Researcher: How does a nanobody grip a surface where aromatic and aliphatic side chains on β-strands sit beside polar, charged loops? It has to cover the greasy parts without stranding the polar ones. The target is a gliding motility-associated C-terminal domain-containing protein from Sphingobacteriales, possibly just one domain of it.

Target: MTGGIANAFTPNGDGINDYWKIKGIENYTNGTVSVFTRDGRQVYQSKGYAVPFDGTFNGKQLPAGVYYYVIDLKSCNLISGNVTILR

Starting nanobody: QVQLVESGGGLVQAGGSLRLSCAASGNDRPVIAEGWYRQTPGSQRELVATIISNINNPAGNTNYVDSVKGRFTISGDNAKNTVYLQMSSLKPEDTAVYYCNLLVPDLERDNPARYWGQGTQVTVSS

Computed backbone of the complex, before any changes:
Amino acid sequence: MTGGIANAFTPNGDGINDYWKIKGIENYTNGTVSVFTRDGRQVYQSKGYAVPFDGTFNGKQLPAGVYYYVIDLKSCNLISGNVTILR
Amino acid sequence: QVQLVESGGGLVQAGGSLRLSCAASGNDRPVIAEGWYRQTPGSQRELVATIISNINNPAGNTNYVDSVKGRFTISGDNAKNTVYLQMSSLKPEDTAVYYCNLLVPDLERDNPARYWGQGTQVTVSS
């Protein structure tokens, strides 16, 4: 796993770490990024990470806590792990 | 406990077809992702095809490594807890052990749990 996937962010609207950062994802425009709750409900999906994950789902802020991610770069093994929303 | 059992491998001539099956048992959690991987001796296990859960598509989001696009199709049957890989236009380069993989929630850990089958050999002769 590369070291460019942030393990936390603070989506509280202060302009600092309001989006989950994935360094290098911009080189994989066909890749997908998905985020799930700990019980397996998907709360985010995008192609190419064009609209970064900001810790919201259906217009509502997600609770602080640990979420699962799955990143498919289409050229290598599926990357999975966790990311923490801090508020 | 979650168990994955692959079947359907074997010996086939180039240009032929095989259908791999992966039956899952012992899982009562939602499936985040499922897929097929393959490995040749001396190499890392590589992704072949995946289905990733998608809130806007009940069948999920399917993806393939470039070398199999147009030739392989991944599909799932949720009623039978089974994932399939339909392989067509097989090439000698497709020779490998094929593994099923399942990614599910793990409430006792921060990362999702990943499970593998034992693998099924696919051999494509020229």

Modeller: All structures and outcomes here are computed predictions, with no assay behind them. Numbering runs sequentially along each chain, without an antibody scheme. Every swap is in the binder, and each mutant is compared with the parent sequence, the best design so far.

Researcher: Take P30Q+T50L+N54L+L103S, spanning all three CDRs. T50 rests on target L78, while P30 grazes target D39 and G40, N54 grazes Q42 and Q45, and L103 grazes V70 and S80. Is this mutant worse?

Modeller: Yes, it is predicted to be worse. No reliable bound arrangement emerges, and no single swap can be blamed.

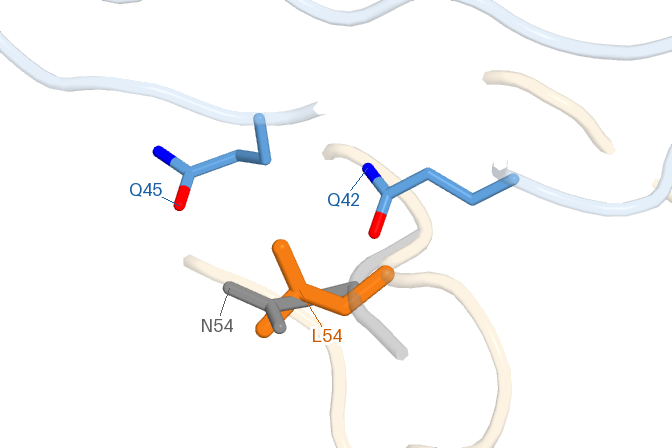
N54L overlaid on the parent's pose near target Q42 and Q45, with the old side chain gray, the new one orange and target residues blue. Throughout, dashed lines are the polar contacts of just the one model drawn; the discussion ignores those that don't recur across predictions.

Researcher: Next is I52M+S53T+L103D+D106L. I52 contacts target V70, S53 contacts F36, and L103 brushes V70 and S80. The backbone of S53 hydrogen-bonds to target Q42, and that of D106 to R38 and Y68. Better or worse?

Modeller: Worse, by prediction, with no dependable pose. A charge near target V70 could be costly, but the swaps cannot be separated.

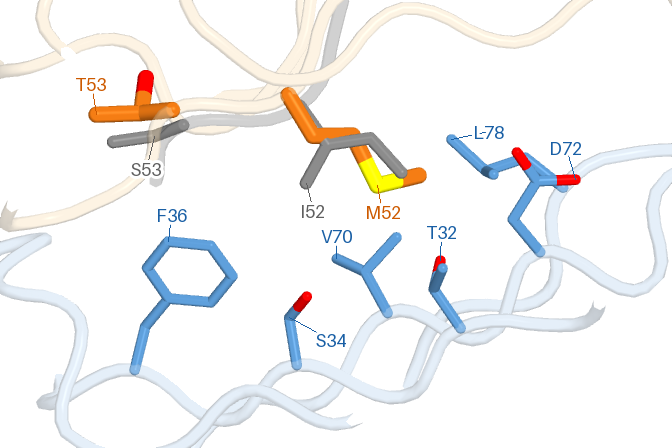
I52M+S53T overlaid on the parent's pose near target F36, V70 and L78.

Researcher: In CDR2, N54 only skims target Q42 and Q45. Does N54V alone weaken or strengthen the grip?

Modeller: It weakens the predicted grip, and the placement becomes uncertain. Such light contacts don't explain that. Perhaps asparagine supports a loop shape that valine cannot.

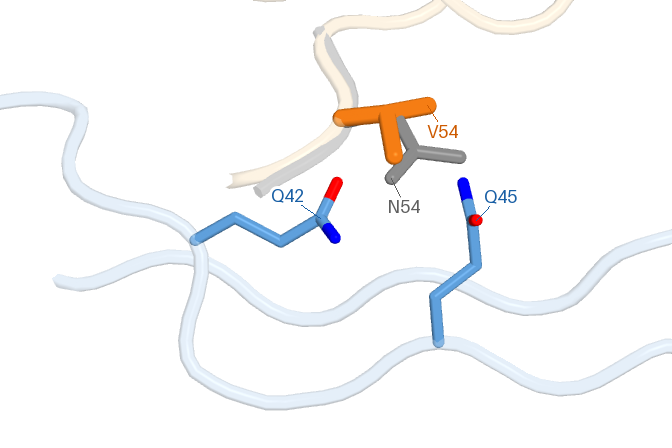
N54V beside target Q42 and Q45.

Researcher: Should I expect N54M, beside the same glutamines, to leave binding intact or change it?

Modeller: Expect a change for the worse, again without a trustworthy pose. Methionine is flexible and unbranched, so valine's branching is unlikely to be the whole story. Asparagine's polarity or backbone preferences may matter.

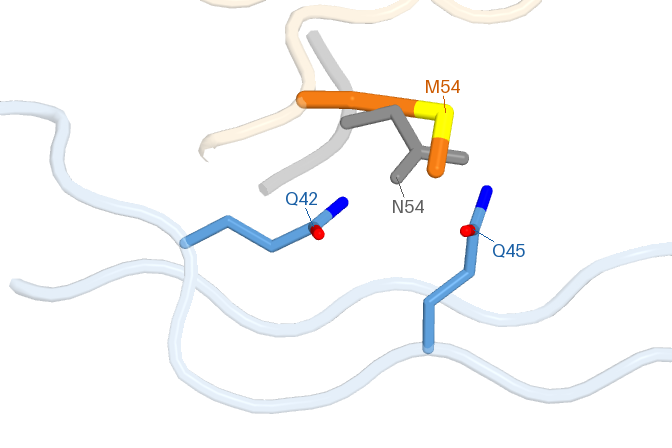
N54M beside target Q42 and Q45.

Researcher: In CDR3, P112 lies against target Y68. Does P112F favour or disfavour binding?

Modeller: It disfavours binding in the prediction, which finds no clear pose. Phenylalanine might seem a natural partner for tyrosine, but it gives up the compact ring that probably shapes this loop.

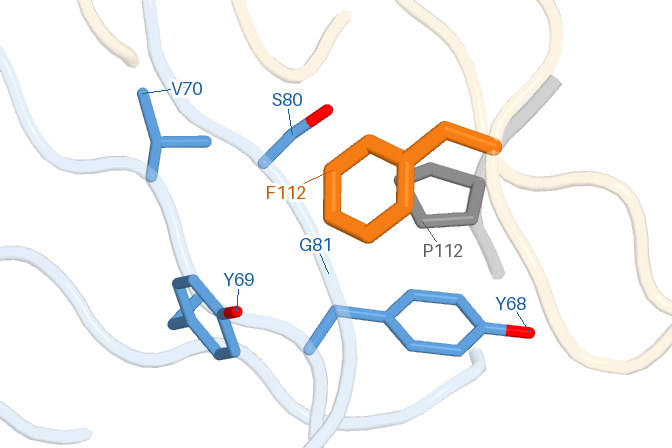
P112F near target Y68, S80 and G81.

Researcher: I32, in CDR1, sits on target F36 and Y68. Is I32L worse?

Modeller: No, it is predicted to be better, and becomes the parent sequence. L32 keeps both aromatic partners and adds target G40. Elsewhere, binder Y37 meets target N77 and binder P112 meets G81, while binder P105 leaves D39. Moving the branch outward probably fits this patch better.

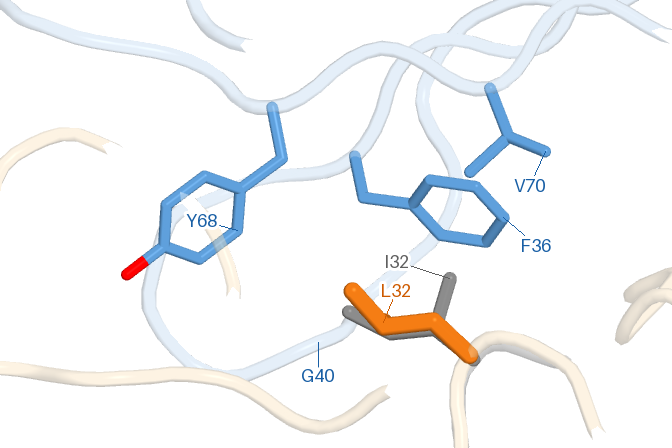
I32L among target F36, G40 and Y68.

Researcher: In this parent, I55 of CDR2 holds target Q42 through a backbone hydrogen bond. Would I55F bind better or worse?

Modeller: Better, as modelled, so it joins I32L in the parent sequence. F55 keeps that bond and spreads across target Q42, V43, Y44 and F57, while binder N111 gains contact with G81. The broad ring likely covers surface that isoleucine leaves exposed.

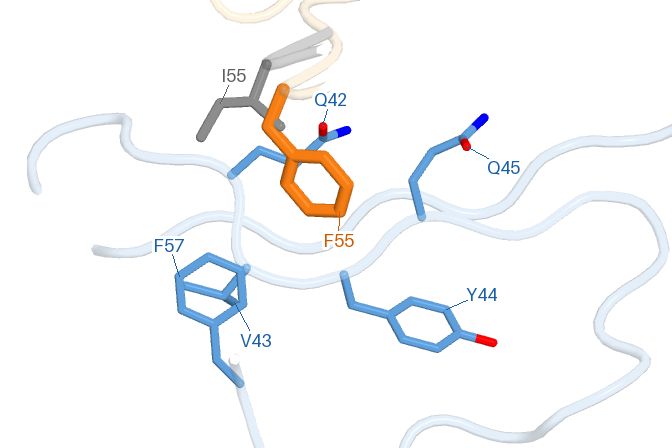
I55F beside target Q42, V43, Y44 and F57.

Researcher: S53, also in CDR2, touches target F36 and bonds to Q42 through its backbone. Does S53K weaken or strengthen the grip?

Modeller: Neither: the predicted grip is essentially unchanged, and the parent stays. K53 keeps both interactions and adds a hydrogen bond to the target G40 backbone, while binder L47 loses target C76. An added bond may gain little when it replaces one to water.

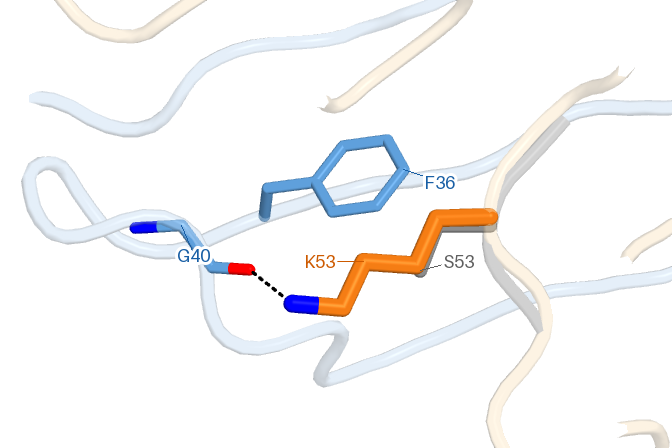
S53K near target F36 and G40.

Researcher: V31, in CDR1, has no lasting contact with the target. Should V31I leave binding intact or change it?

Modeller: It is expected to leave it intact. I31 has no lasting contact either, so the extra carbon probably has nothing to work on. It is not adopted.

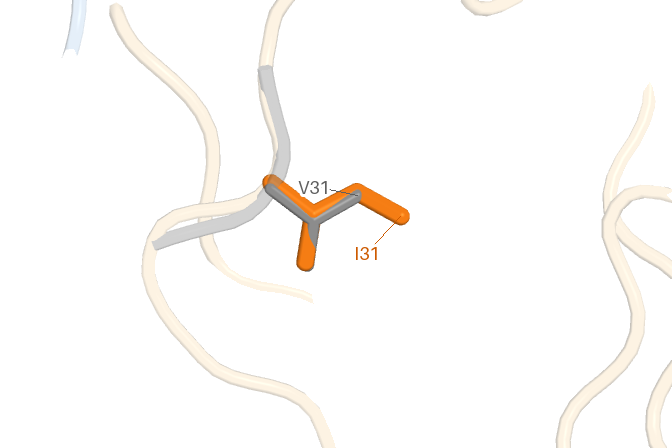
V31I, with no target residue close enough to draw.

Researcher: Consider T50S+D110N+N111M+P112A. T50 contacts target L78. In CDR3, D110 brushes target V66, Y68 and N82, N111 touches G81 and hydrogen-bonds to N82, and P112 rests on Y68 and G81. Favourable or unfavourable?

Modeller: Strongly unfavourable in the prediction, with no credible pose. Losing both the N111 amide and the proline could unsettle CDR3, though this mutant isolates neither.

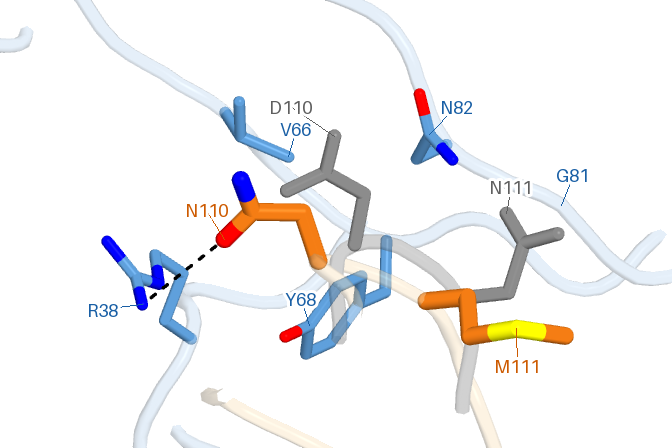
D110N+N111M near target V66, Y68, G81 and N82.

Researcher: P112D alone replaces the proline on target Y68 and G81. Is it worse?

Modeller: Yes, predicted binding is worse. D112 instead touches and hydrogen-bonds to target S80. Binder P30 gains target D39, but binder L32 loses G40 and Y68, and binder F55 loses V43. The new bond apparently cannot pay for the lost packing.

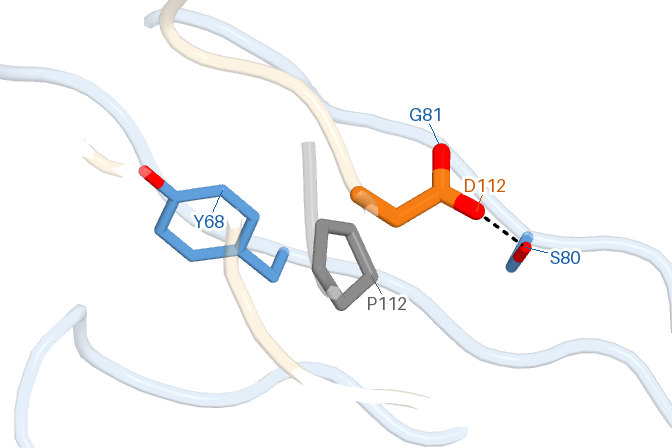
P112D near target Y68, S80 and G81.

Researcher: L103, in CDR3, now leans on target S80. Would L103T bind better or worse?

Modeller: Worse, according to the prediction. T103 only skims target L78. Binder N61 gains a bond to target Q45 and binder P112 meets S80, but binder I52 loses L78, P105 loses Y68, and N111 loses its bond to the N82 backbone. A smaller, more polar residue probably underfills this spot.

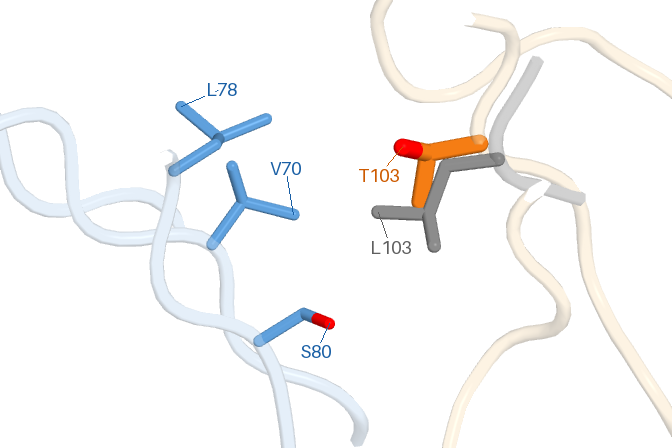
L103T near target V70, L78 and S80.

Researcher: Back to S53, against target F36 and Q42. Does S53L weaken or strengthen the grip?

Modeller: Neither, in the model, so serine stays. L53 retains the F36 contact and backbone bond to Q42, although binder L32 slips off target Y68. Serine, lysine and leucine perform alike, suggesting that the backbone does much of the work.

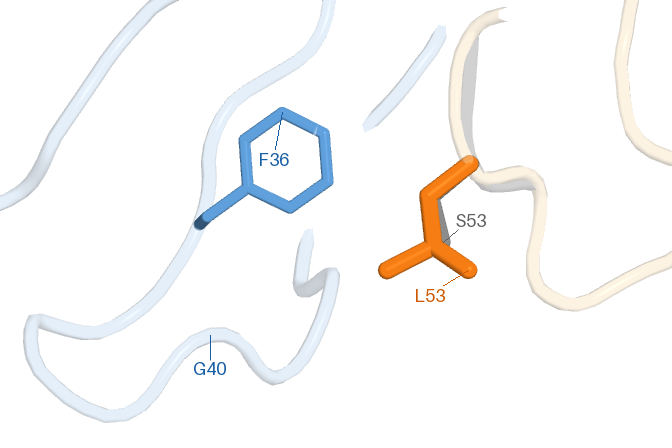
S53L near target F36 and G40.

Researcher: F55 covers target Q42, V43, Y44 and F57. Should I expect F55V to leave binding intact or change it?

Modeller: Expect it to worsen. V55 keeps the backbone bond to Q42 but none of the packing. With isoleucine also trailing phenylalanine, reach and a broad nonpolar face seem to count here.

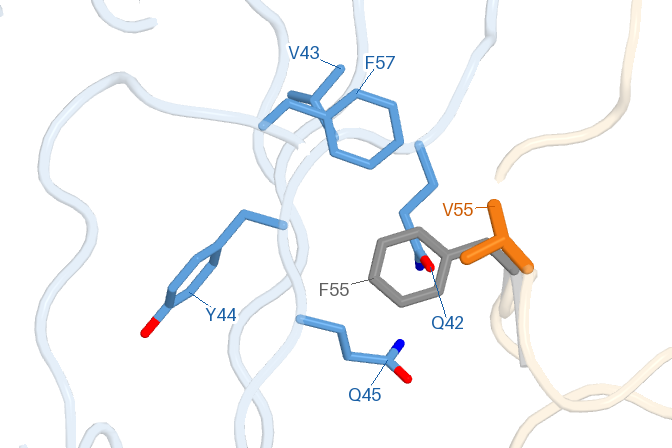
F55V beside target Q42, V43, Y44 and F57.

Researcher: P112Q puts a neutral amide where proline meets target Y68 and G81. Does it favour or disfavour binding?

Modeller: It heavily disfavours predicted binding, and no firm pose remains. Aromatic, acidic and neutral polar replacements all lose, which points to proline's shape and backbone restraint.

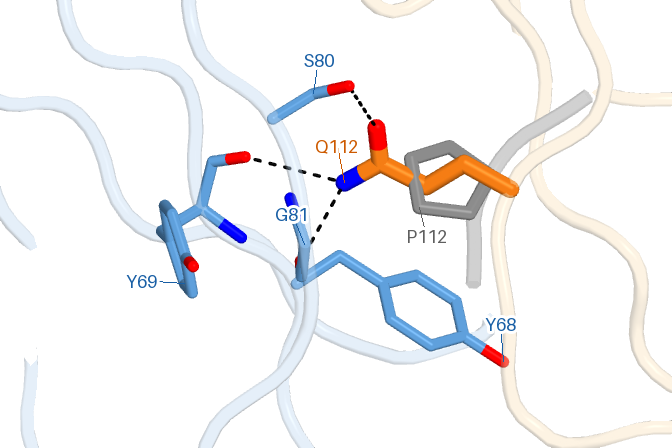
P112Q near target Y68, S80 and G81.

Researcher: Now R29K+V31I+S53K+L103I. R29 and V31, in CDR1, make no steady target contact. S53 meets target F36 and Q42, and L103 meets S80. Is this mutant worse?

Modeller: No, it is predicted to be far better, and all four swaps enter the parent sequence. K29 and I31 make no steady contact, K53 again adds the bond to target G40, and I103 touches both L78 and S80. Binder N63 loses its bond to target D72. V31I and S53K are each neutral alone, so improved packing at 103 is a plausible contributor, but R29K or the combination could also be responsible.

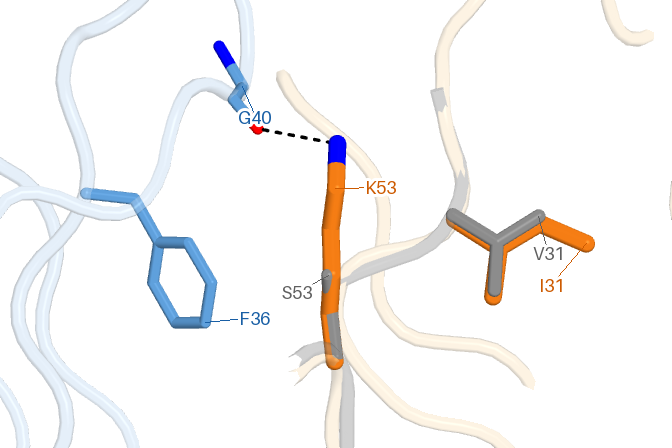
S53K+V31I, with target F36 and G40.

Researcher: P105, in CDR3, rests on target Y68. Would P105H bind better or worse?

Modeller: Far worse, by prediction, with no convincing pose, so proline stays. It may both fit the tyrosine and position the following binder residues, whose backbones bond to target R38.

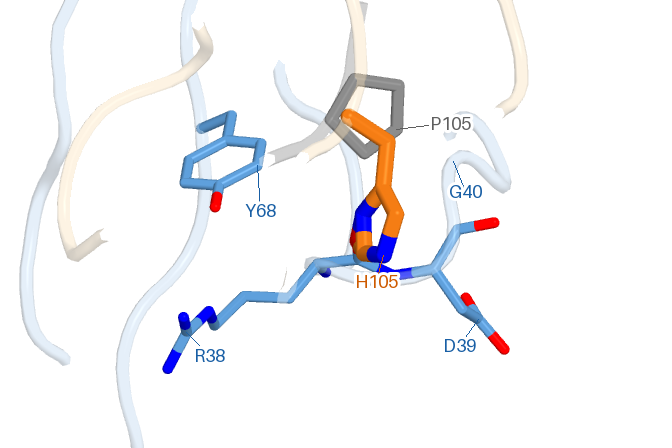
P105H near target R38, D39, G40 and Y68.

Researcher: Which design is best overall?

Modeller: The one carrying R29K+V31I+I32L+S53K+I55F+L103I. It is predicted to bind far better than the start, with moderate confidence in its interface.

Final nanobody: QVQLVESGGGLVQAGGSLRLSCAASGNDKPILAEGWYRQTPGSQRELVATIIKNFNNPAGNTNYVDSVKGRFTISGDNAKNTVYLQMSSLKPEDTAVYYCNLIVPDLERDNPARYWGQGTQVTVSS

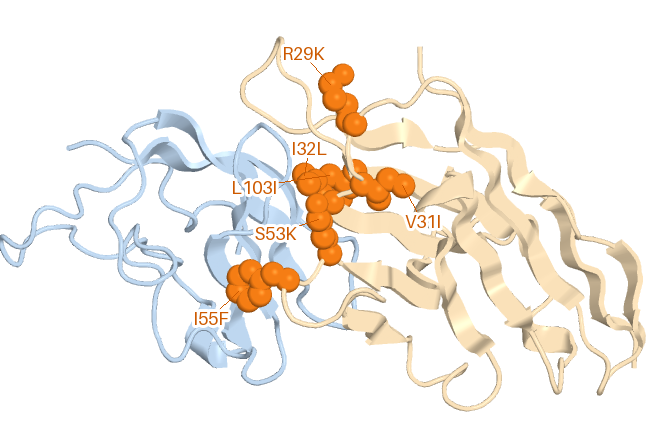
The final complex, with the target pale blue, the binder pale orange and side chains that differ from the start as orange spheres.

Researcher: So what does this target want from a binder?

Modeller: The predictions favour well-fitted nonpolar side chains on its strands: leucine at binder 32 against target F36 and Y68, and phenylalanine at 55 across Q42, V43, Y44 and F57. Binder 103 seems to need a sizeable aliphatic residue by target L78 and S80, with binder I52 covering V70 and L78. Prolines are favoured at binder 105 and 112, both against target Y68.

Around that packing, the best model has hydrogen bonds from the binder backbone at 53 and 55 to target Q42, from the backbone at 106, 107 and 109 to target R38, and from binder N111 to target N82. Binder 31 and 53 tolerate the single swaps tried.

The predictions argue against replacing either proline, putting a hydrophobic residue in place of binder N54, shrinking 55, making 103 small and polar, or giving up packing for a new hydrogen bond.